# Designing a minibinder against janus-B

An arginine on a loop of the target, with a phenylalanine beside it, is the landmark of this site: a helix, a strand and loops of the binder all meet there. The target is sex-regulated protein janus-B from the melanogaster group of fruit flies, and the binder is an 85-residue miniprotein.

Target sequence: MKTLNLLAPVSQLLKPLRRQSSSRVNALLINVPRVQLSKGKNKYLLMMIHMHGLTRFGRTIVRGSASKDHEEIFEEIQKEMDKIGICAKCLGGGFISNKEDKKVMKIYGCCKTFGEAPHGRTKDILLSWTKFQHYNIILPKKNLNAYQ

Starting binder: HTARFRVRIRRRTPEGEEEIEEEVELPAGTTMLDVAQALVDGFPNWELIDVDRLAPDVLKLILEPEDGSPEATQTIEIRRLPPRQ

Computed backbone of the complex, before any changes:
């Protein structure tokens, strides 16, 4: 078991910035839309994105489609991100049933290619967004029709 | 003439929780993303797994140990403060 160090003062951690460090994270990463979903049943992926070469500085996004399969979603997002210098990897997939008229959503299942996403993380992301903050988001019990 | 921030760090481990909050003053032009990068660099055995802009002046960071230890997290809030009067 690793022993955690006591938290150092924040000012000590930020010491390099006092001399105007040239190290910067590109704002393009933070401007990538966090959530894209359709009405109704989506195949979805949870993805982590990084600026190329900055693998320790990640951002998690949700991408769904009512018409595309999981592999198509991944390929399109990867192509889009590559154009702006961002690498993407898949954290897993599943399905989102988005009943917008009732503000109810179910997040479940898995992707054969990418496995099961951590659906609890996806739920937290969706609830943090103003569009979905009042939704009833349900994670069904295991052993439902995970591939459908 | 300077950039001011409030930084709150909450660390949760199997041994317990720890929280610190400090205000810092940095050179003009320093951004919240600059602060975020420096903080991540200051935790070499951790990686940033998520960053979100909660408000125009607030970033939230979630870090987990690089070795995949599932029982520990750090949550960091970076808030840009108004200039001094």
């Amino acid at each position: 078991m690793k022993t955690l160090n006591l938290l150092a003062p924040v000012s000590q951690l930020l010491k390099p910035l006092r001399r105007q460090s040239s190290s910067r994270v590109n704002a393009l990463l933070i401007n990538v839309p966090r959530v894209q979903l359709s009405k109704g049943k989506n195949k979805y992926l949870l993805m982590m994105i990084h600026m190329h070469g900055l693998t320790r500085f990640g951002r998690t996004i949700v991408r769904g489609s009512a018409s595309k399969d999981h592999e198509e979603i991944f390929e399109e997002i990867q192509k889009e991100m590559d154009k702006i210098g961002i690498c993407a990897k898949c954290l897993g997939g599943g399905f989102i049933s988005n009943k917008e008229d009732k503000k109810v959503m179910k997040i479940y299942g898995c992707c054969k290619t990418f496995g099961e996403a951590p659906h609890g993380r996806t739920k937290d992301i969706l609830l943090s967004w103003t569009k979905f903050q009042h939704y009833n988001i349900i994670l069904p019990k295991k052993n439902l029709n995970a591939y459908q | 003439h300077t950039a001011r921030f409030r930084v709150r760090i909450r660390r949760r481990t199997p041994e317990g929780e720890e929280e610190i909050e400090e205000e810092v003053e940095l050179p003009a032009g320093t951004t919240m993303l600059d602060v975020a990068q420096a903080l991540v660099d200051g935790f070499p055995n951790w990686e940033l797994i998520d960053v979100d802009r909660l408000a125009p002046d607030v970033l939230k960071l979630i870090l987990e140990p690089e070795d995949g230890s599932p029982e520990a997290t750090q949550t960091i809030e970076i808030r840009r403060l108004p200039p001094r009067q």

All structures and binding effects described here are computed predictions, not laboratory measurements.

The landmark pair is target Arg56 and Phe57. Binder strand 3 runs alongside target residues 56 to 60, while strands 1 and 2 and part of helix 1 cover the target's leucine-rich N-terminal segment. Each mutant is compared with the parent sequence, meaning the best design so far.

## Strand 3 beside the target loop

What does Leu48Phe do in binder strand 3? The mutant is inferior by the score and is set aside. Leu48 rests against target Phe57 while its backbone hydrogen-bonds to the backbones of target Arg56 and Gly58. Phe48 touches all three but loses those bonds, and binder Asp50 loses its bond to Gly58, although binder Val51 gains one. The bulky ring probably disturbs the pairing of the two chains.

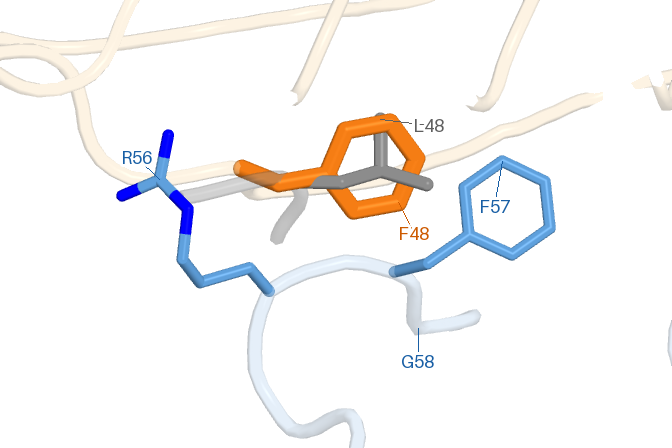
Leu48Phe, with the old side chain gray, the new one orange, and target Arg56, Phe57 and Gly58 blue. The close-ups each come from a single predicted structure, whose polar contacts are dashed; only those that persist from model to model count as bonds in the text.

How does Val51Leu fare, farther along that strand? It is level with the parent sequence, so valine stays. Leucine keeps valine's contacts with target Ile30 and Arg59 and also reaches Phe57. However, a backbone hydrogen bond to target Arg34 disappears, as does the salt bridge from binder Asp52 to Arg59. The gains and losses may cancel.

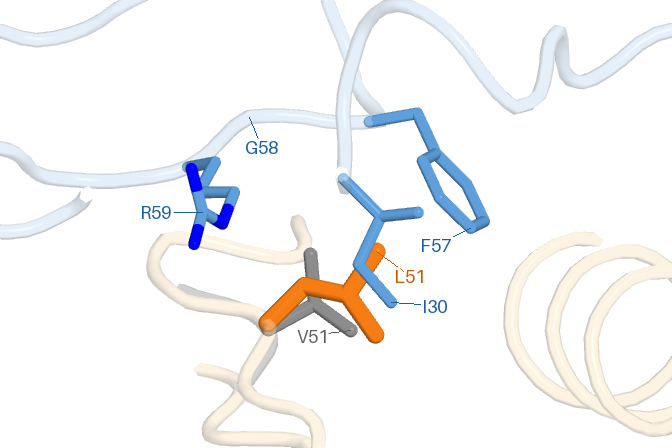
Val51Leu beside target Ile30, Phe57, Gly58 and Arg59.

## Around the target's N-terminal segment

What follows from Glu22Phe in binder strand 2? This mutant is far inferior by the score and is dropped. Glu22 lies against target Pro9 and Val10 and hydrogen-bonds to the backbone of Val10 and Ser11, where a helix begins. A carboxylate suits the exposed amide groups at the start of a helix, and phenylalanine cannot accept those bonds. That is the likely cause, though the mutant has no reliably predicted binding arrangement to inspect.

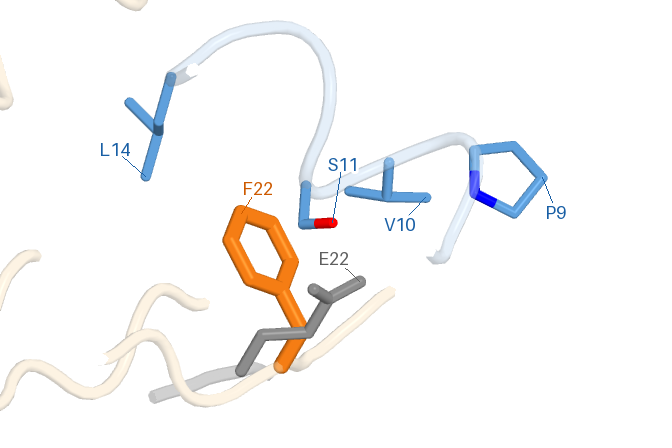
Glu22Phe with target Pro9, Val10, Ser11 and Leu14.

Does Asp67Asn, in a binder loop, make a difference? The score is essentially unchanged, and aspartate remains. Neither side chain holds a steady contact with the target, so removing the charge has no evident interaction to alter.

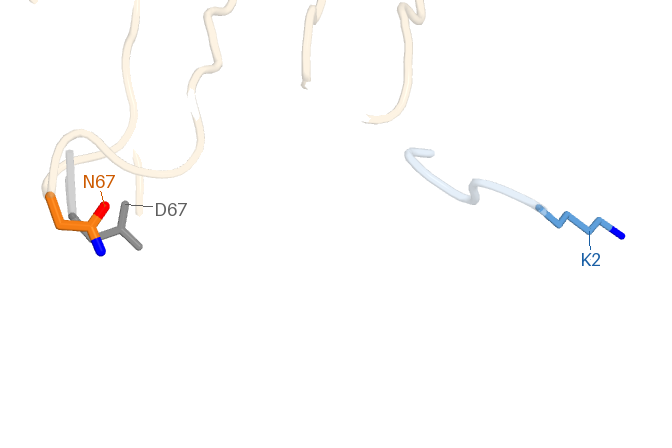
Asp67Asn, shown with target Lys2.

What about Thr13Ser in binder strand 1? It ties with the parent sequence and is not kept. The replacement removes a methyl group at a position that engages the target consistently in neither form.

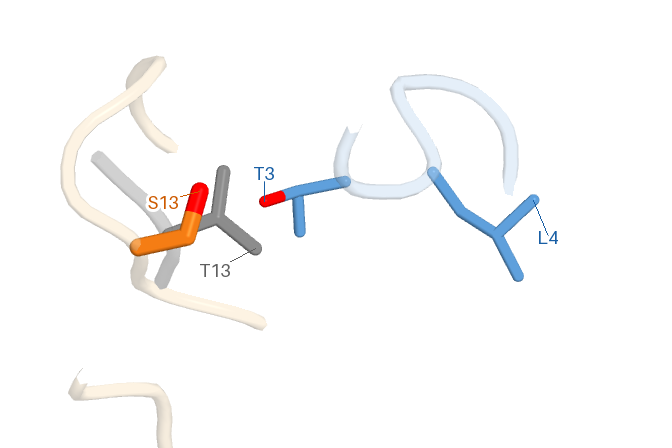
Thr13Ser, shown with target Thr3 and Leu4.

How does Arg11His compare, on the same strand? The two are about equal by the score, and arginine is retained. Arg11 lies against target Leu4 and Leu7, whereas histidine meets Leu6 and Leu7. The position appears to supply packing surface, which either residue can offer.

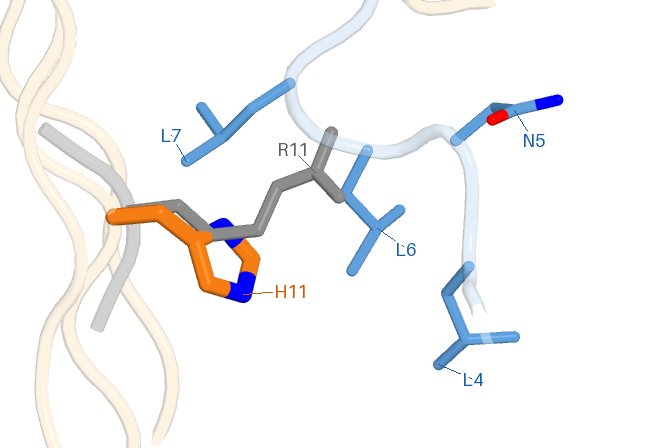
Arg11His beside target Leu4, Asn5, Leu6 and Leu7.

## Strand 3 and the hairpin of strands 1 and 2

What happens when Glu47Arg reverses a charge on binder strand 3? The mutant is superior by the score and becomes the parent sequence. Both side chains lean on target Arg56, but binder Val40 and Glu66 now pack against it too, while binder Asp52 loses its salt bridge to target Arg59. A closer fit around Arg56 may account for the gain; the contacts of residue 47 alone do not explain it.

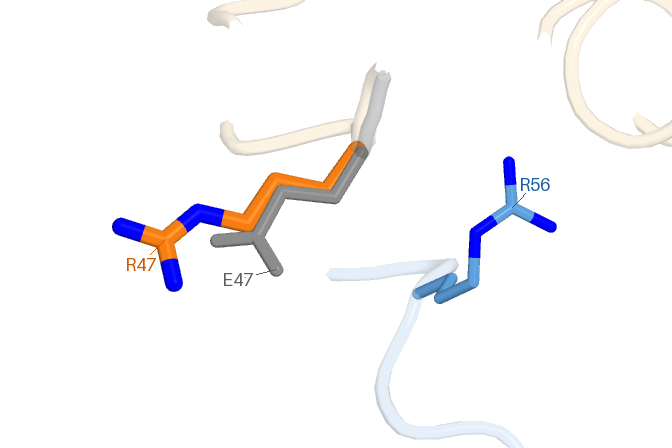
Glu47Arg next to target Arg56.

What is the effect of Asp50His, three residues along? It is far inferior by the score, so aspartate stays. Binder Asp50 forms a salt bridge with target Arg34, pairs its backbone with target Gly58, and hydrogen-bonds to the backbone of target Thr60. With histidine, the complex cannot be modelled with confidence. A larger, mostly neutral ring is presumably a poor substitute for a compact carboxylate beside an arginine.

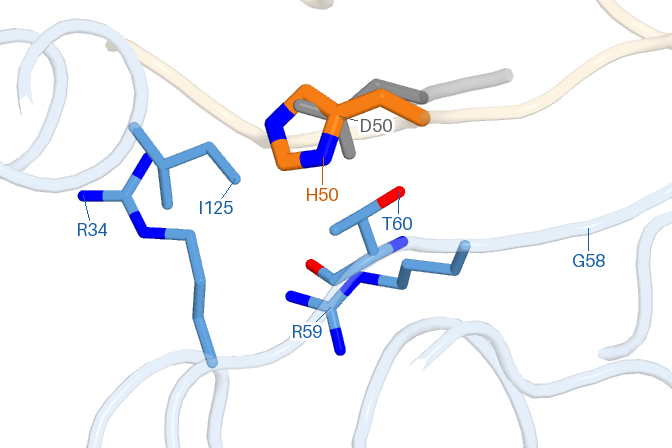
Asp50His among target Arg34, Gly58, Arg59, Thr60 and Ile125.

Where does Pro14Arg rank, in the loop joining binder strands 1 and 2? It is on a par with the parent sequence and is not carried forward. Neither residue makes lasting contact with the target. Some interactions elsewhere lapse at no apparent cost, including a salt bridge from binder Glu64 to target Arg121.

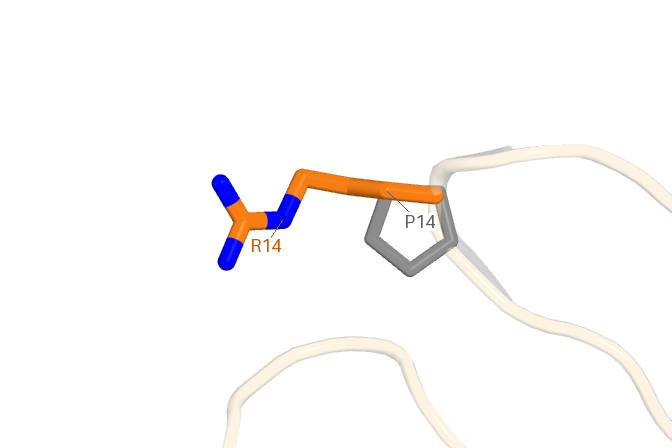
Pro14Arg, with the old binder laid onto the new pose and no target residue near enough to draw.

What comes of Glu18Trp + Asp50Ser, on binder strands 2 and 3? The pair is far inferior by the score and is discarded. In the parent sequence, Glu18 touches target Leu6 and Leu7 and hydrogen-bonds to the Leu7 backbone, while Asp50 pairs with target Arg34. The mutant's placement on the target is uncertain. Losing the Asp50 carboxylate would fit the histidine result, but the tryptophan's share cannot be separated out.

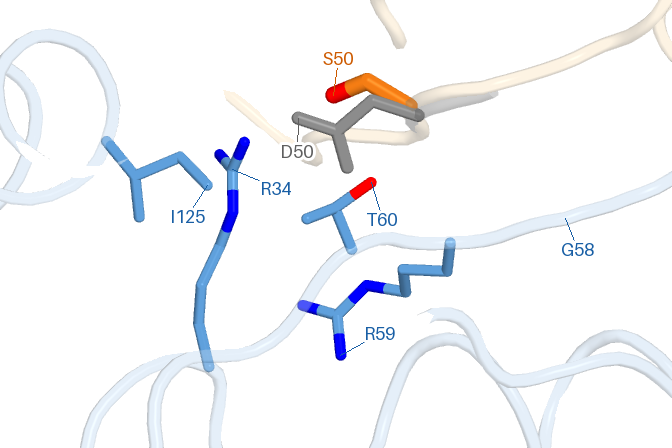
Asp50Ser, with the mutant laid onto the earlier design's pose, near target Arg34, Gly58, Arg59 and Thr60.

How does the binder respond to Val51Glu? The result is inferior by the score, and valine is kept. Valine sits against target Arg59 and hydrogen-bonds to it through the binder backbone. Glutamate only grazes target Ile30, Arg34 and Arg59, and binder Ala36 loses contact with target Phe57. New salt bridges from binder Asp50 and Asp52 to target Arg121 do not compensate. Since leucine is tolerated, this position seems to favor a nonpolar side chain despite the nearby arginines.

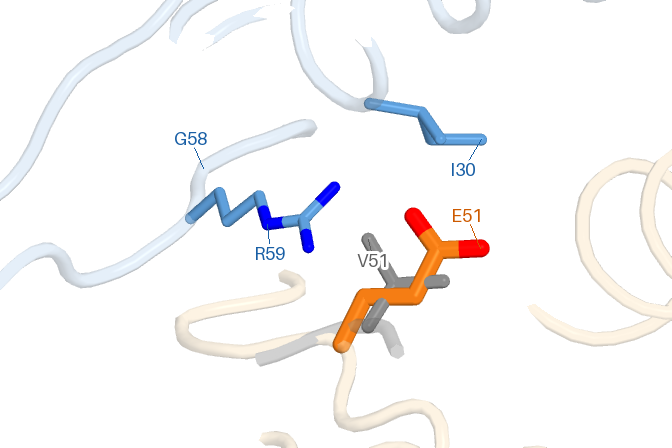
Val51Glu with target Ile30, Gly58 and Arg59.

## Helix 1 and strand 3 around target Phe57

What do Gln37Glu + Leu48Val achieve, in binder helix 1 and strand 3? This mutant is superior by the score, and both replacements join Arg47 in the parent sequence. Glu37 keeps glutamine's hydrogen bond to target Asn26 and its contact with Phe57, and adds packing against Asn26. Val48 preserves leucine's backbone bonds and Phe57 contact with less bulk. Binder Leu33 and Val51 now reach Phe57 as well, suggesting a snugger fit around the ring, though neither replacement can be credited alone.

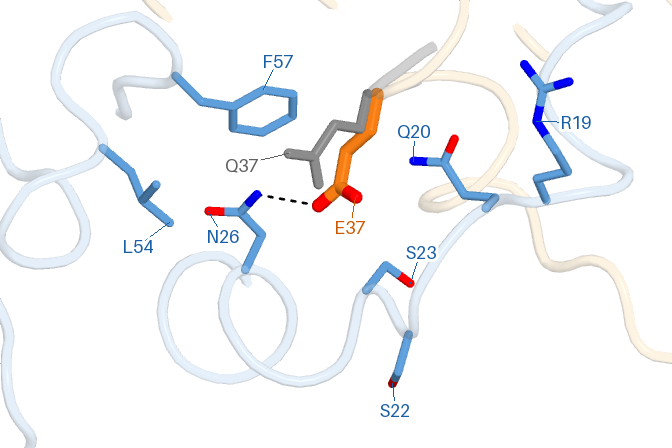
Gln37Glu with surrounding target residues, including Ser23, Asn26 and Phe57.

How does Val51Glu + Asp52Gln turn out on binder strand 3? By the score it is far inferior, and neither replacement is kept. Val51 nestles among target Ile30, Phe57 and Arg59, and Asp52 forms salt bridges with target Arg34 and Arg59. No dependable complex is predicted for the mutant. Putting charge into a nonpolar contact while removing it from a salt bridge plausibly compounds the harm, but Asp52Gln is not tested alone.

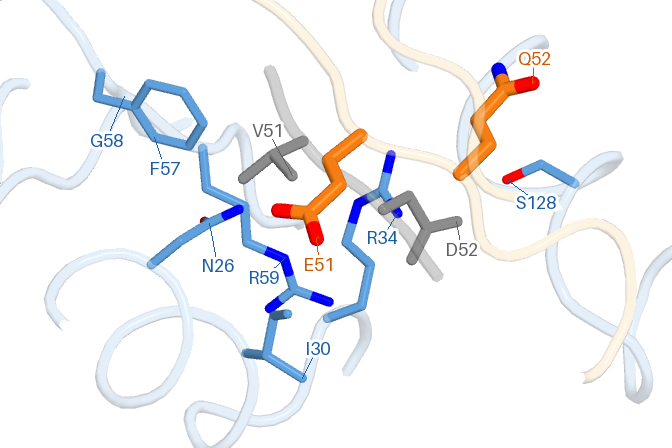
Val51Glu + Asp52Gln near target Ile30, Arg34, Phe57 and Arg59.

What does Pro44Ala change, in the binder loop before strand 3? The score holds about steady, and proline remains. Both residues merely brush target Arg56, so the rigid proline ring seems to contribute little here.

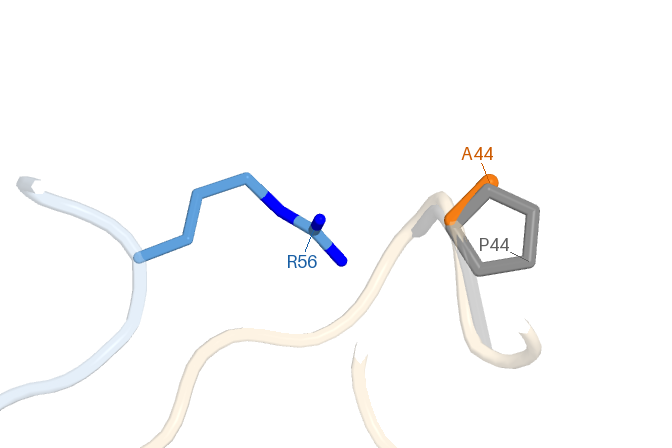
Pro44Ala near target Arg56.

Where does Arg11Gln + Leu33Phe stand, on binder strand 1 and helix 1? It is far inferior by the score and is left behind. Residue 11 trades target Leu7 for Leu4, and binder Ile9 and Glu18 also lose their packing against Leu7. Leu33 touches target Asn26, Ala27 and Phe57, whereas Phe33 meets Ser23, Asn26 and Ile30; binder Glu37 loses Phe57 too. Two hydrophobic patches thus appear to loosen, and either replacement, or both, could be responsible.

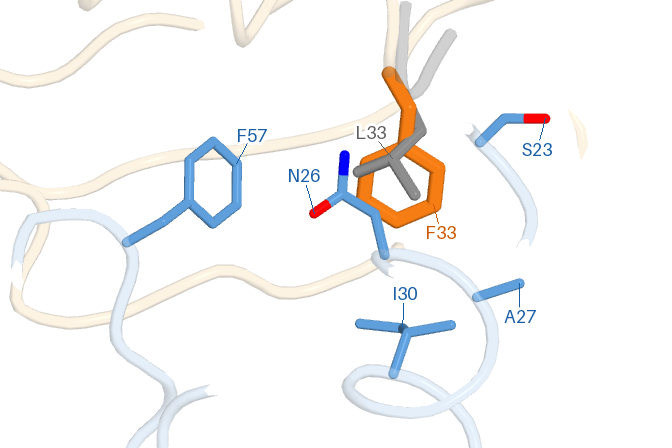
Leu33Phe among target Ser23, Asn26, Ala27, Ile30 and Phe57.

What results from Val48Ala on binder strand 3? The mutant is superior by the score and becomes the parent sequence. Alanine gives up contact with target Phe57 but keeps the backbone bonds to Arg56 and Gly58. Binder Val51 gains a backbone bond to Gly58, and salt bridges form from binder Asp41 to target Arg56 and from binder Glu64 to target Arg121. Taken with phenylalanine and valine at this position, the result suggests that a small side chain lets the backbones pair more fully.

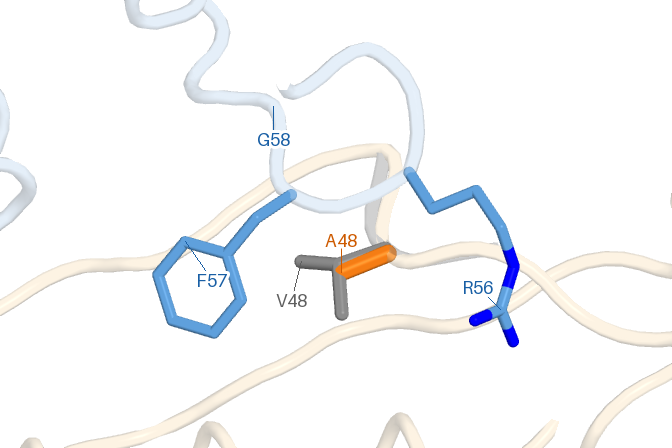
Val48Ala beside target Arg56, Phe57 and Gly58.

## The whole interface

The best design carries Gln37Glu + Glu47Arg + Leu48Ala. It is far superior to the start by the score, and its interface is predicted with confidence.

Final binder: HTARFRVRIRRRTPEGEEEIEEEVELPAGTTMLDVAEALVDGFPNWRAIDVDRLAPDVLKLILEPEDGSPEATQTIEIRRLPPRQ

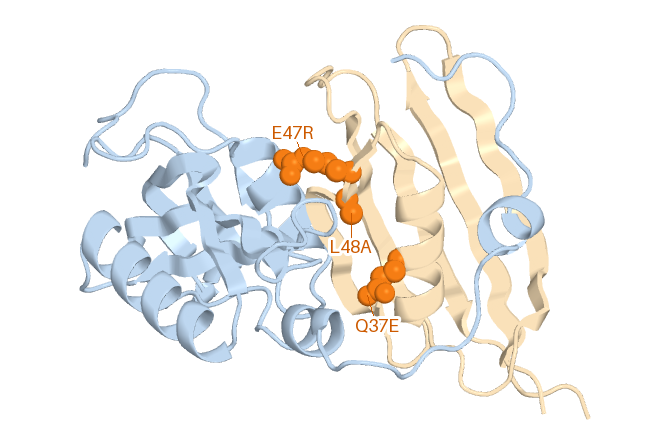
The final complex, with the target pale blue, the binder pale orange, and side chains that differ from the start as orange spheres.

The predictions favor a binder whose strand 3 pairs with the backbone of target Arg56 and Gly58. Along that strand they favor a small residue at 48, a nonpolar one at 51, and aspartates at 50 and 52 facing target Arg34 and Arg59, although the evidence for 52 comes from a double mutant. Arginine is preferred to glutamate at 47, even with target Lys89 nearby.

On helix 1, the favored design sets Leu33, Ala36, Glu37 and Val40 against target Phe57. At the target's N-terminal segment, it keeps the carboxylate of binder Glu22 at the start of the helix and covers target Leu7, Val10, Leu13 and Leu14 with mostly nonpolar side chains. Binder positions 13, 14, 44 and 67 are indifferent to the replacements tried. For predicted binding, the things to avoid are phenylalanine at 22 or 48, a negative charge at 51, and loss of the carboxylate at 50.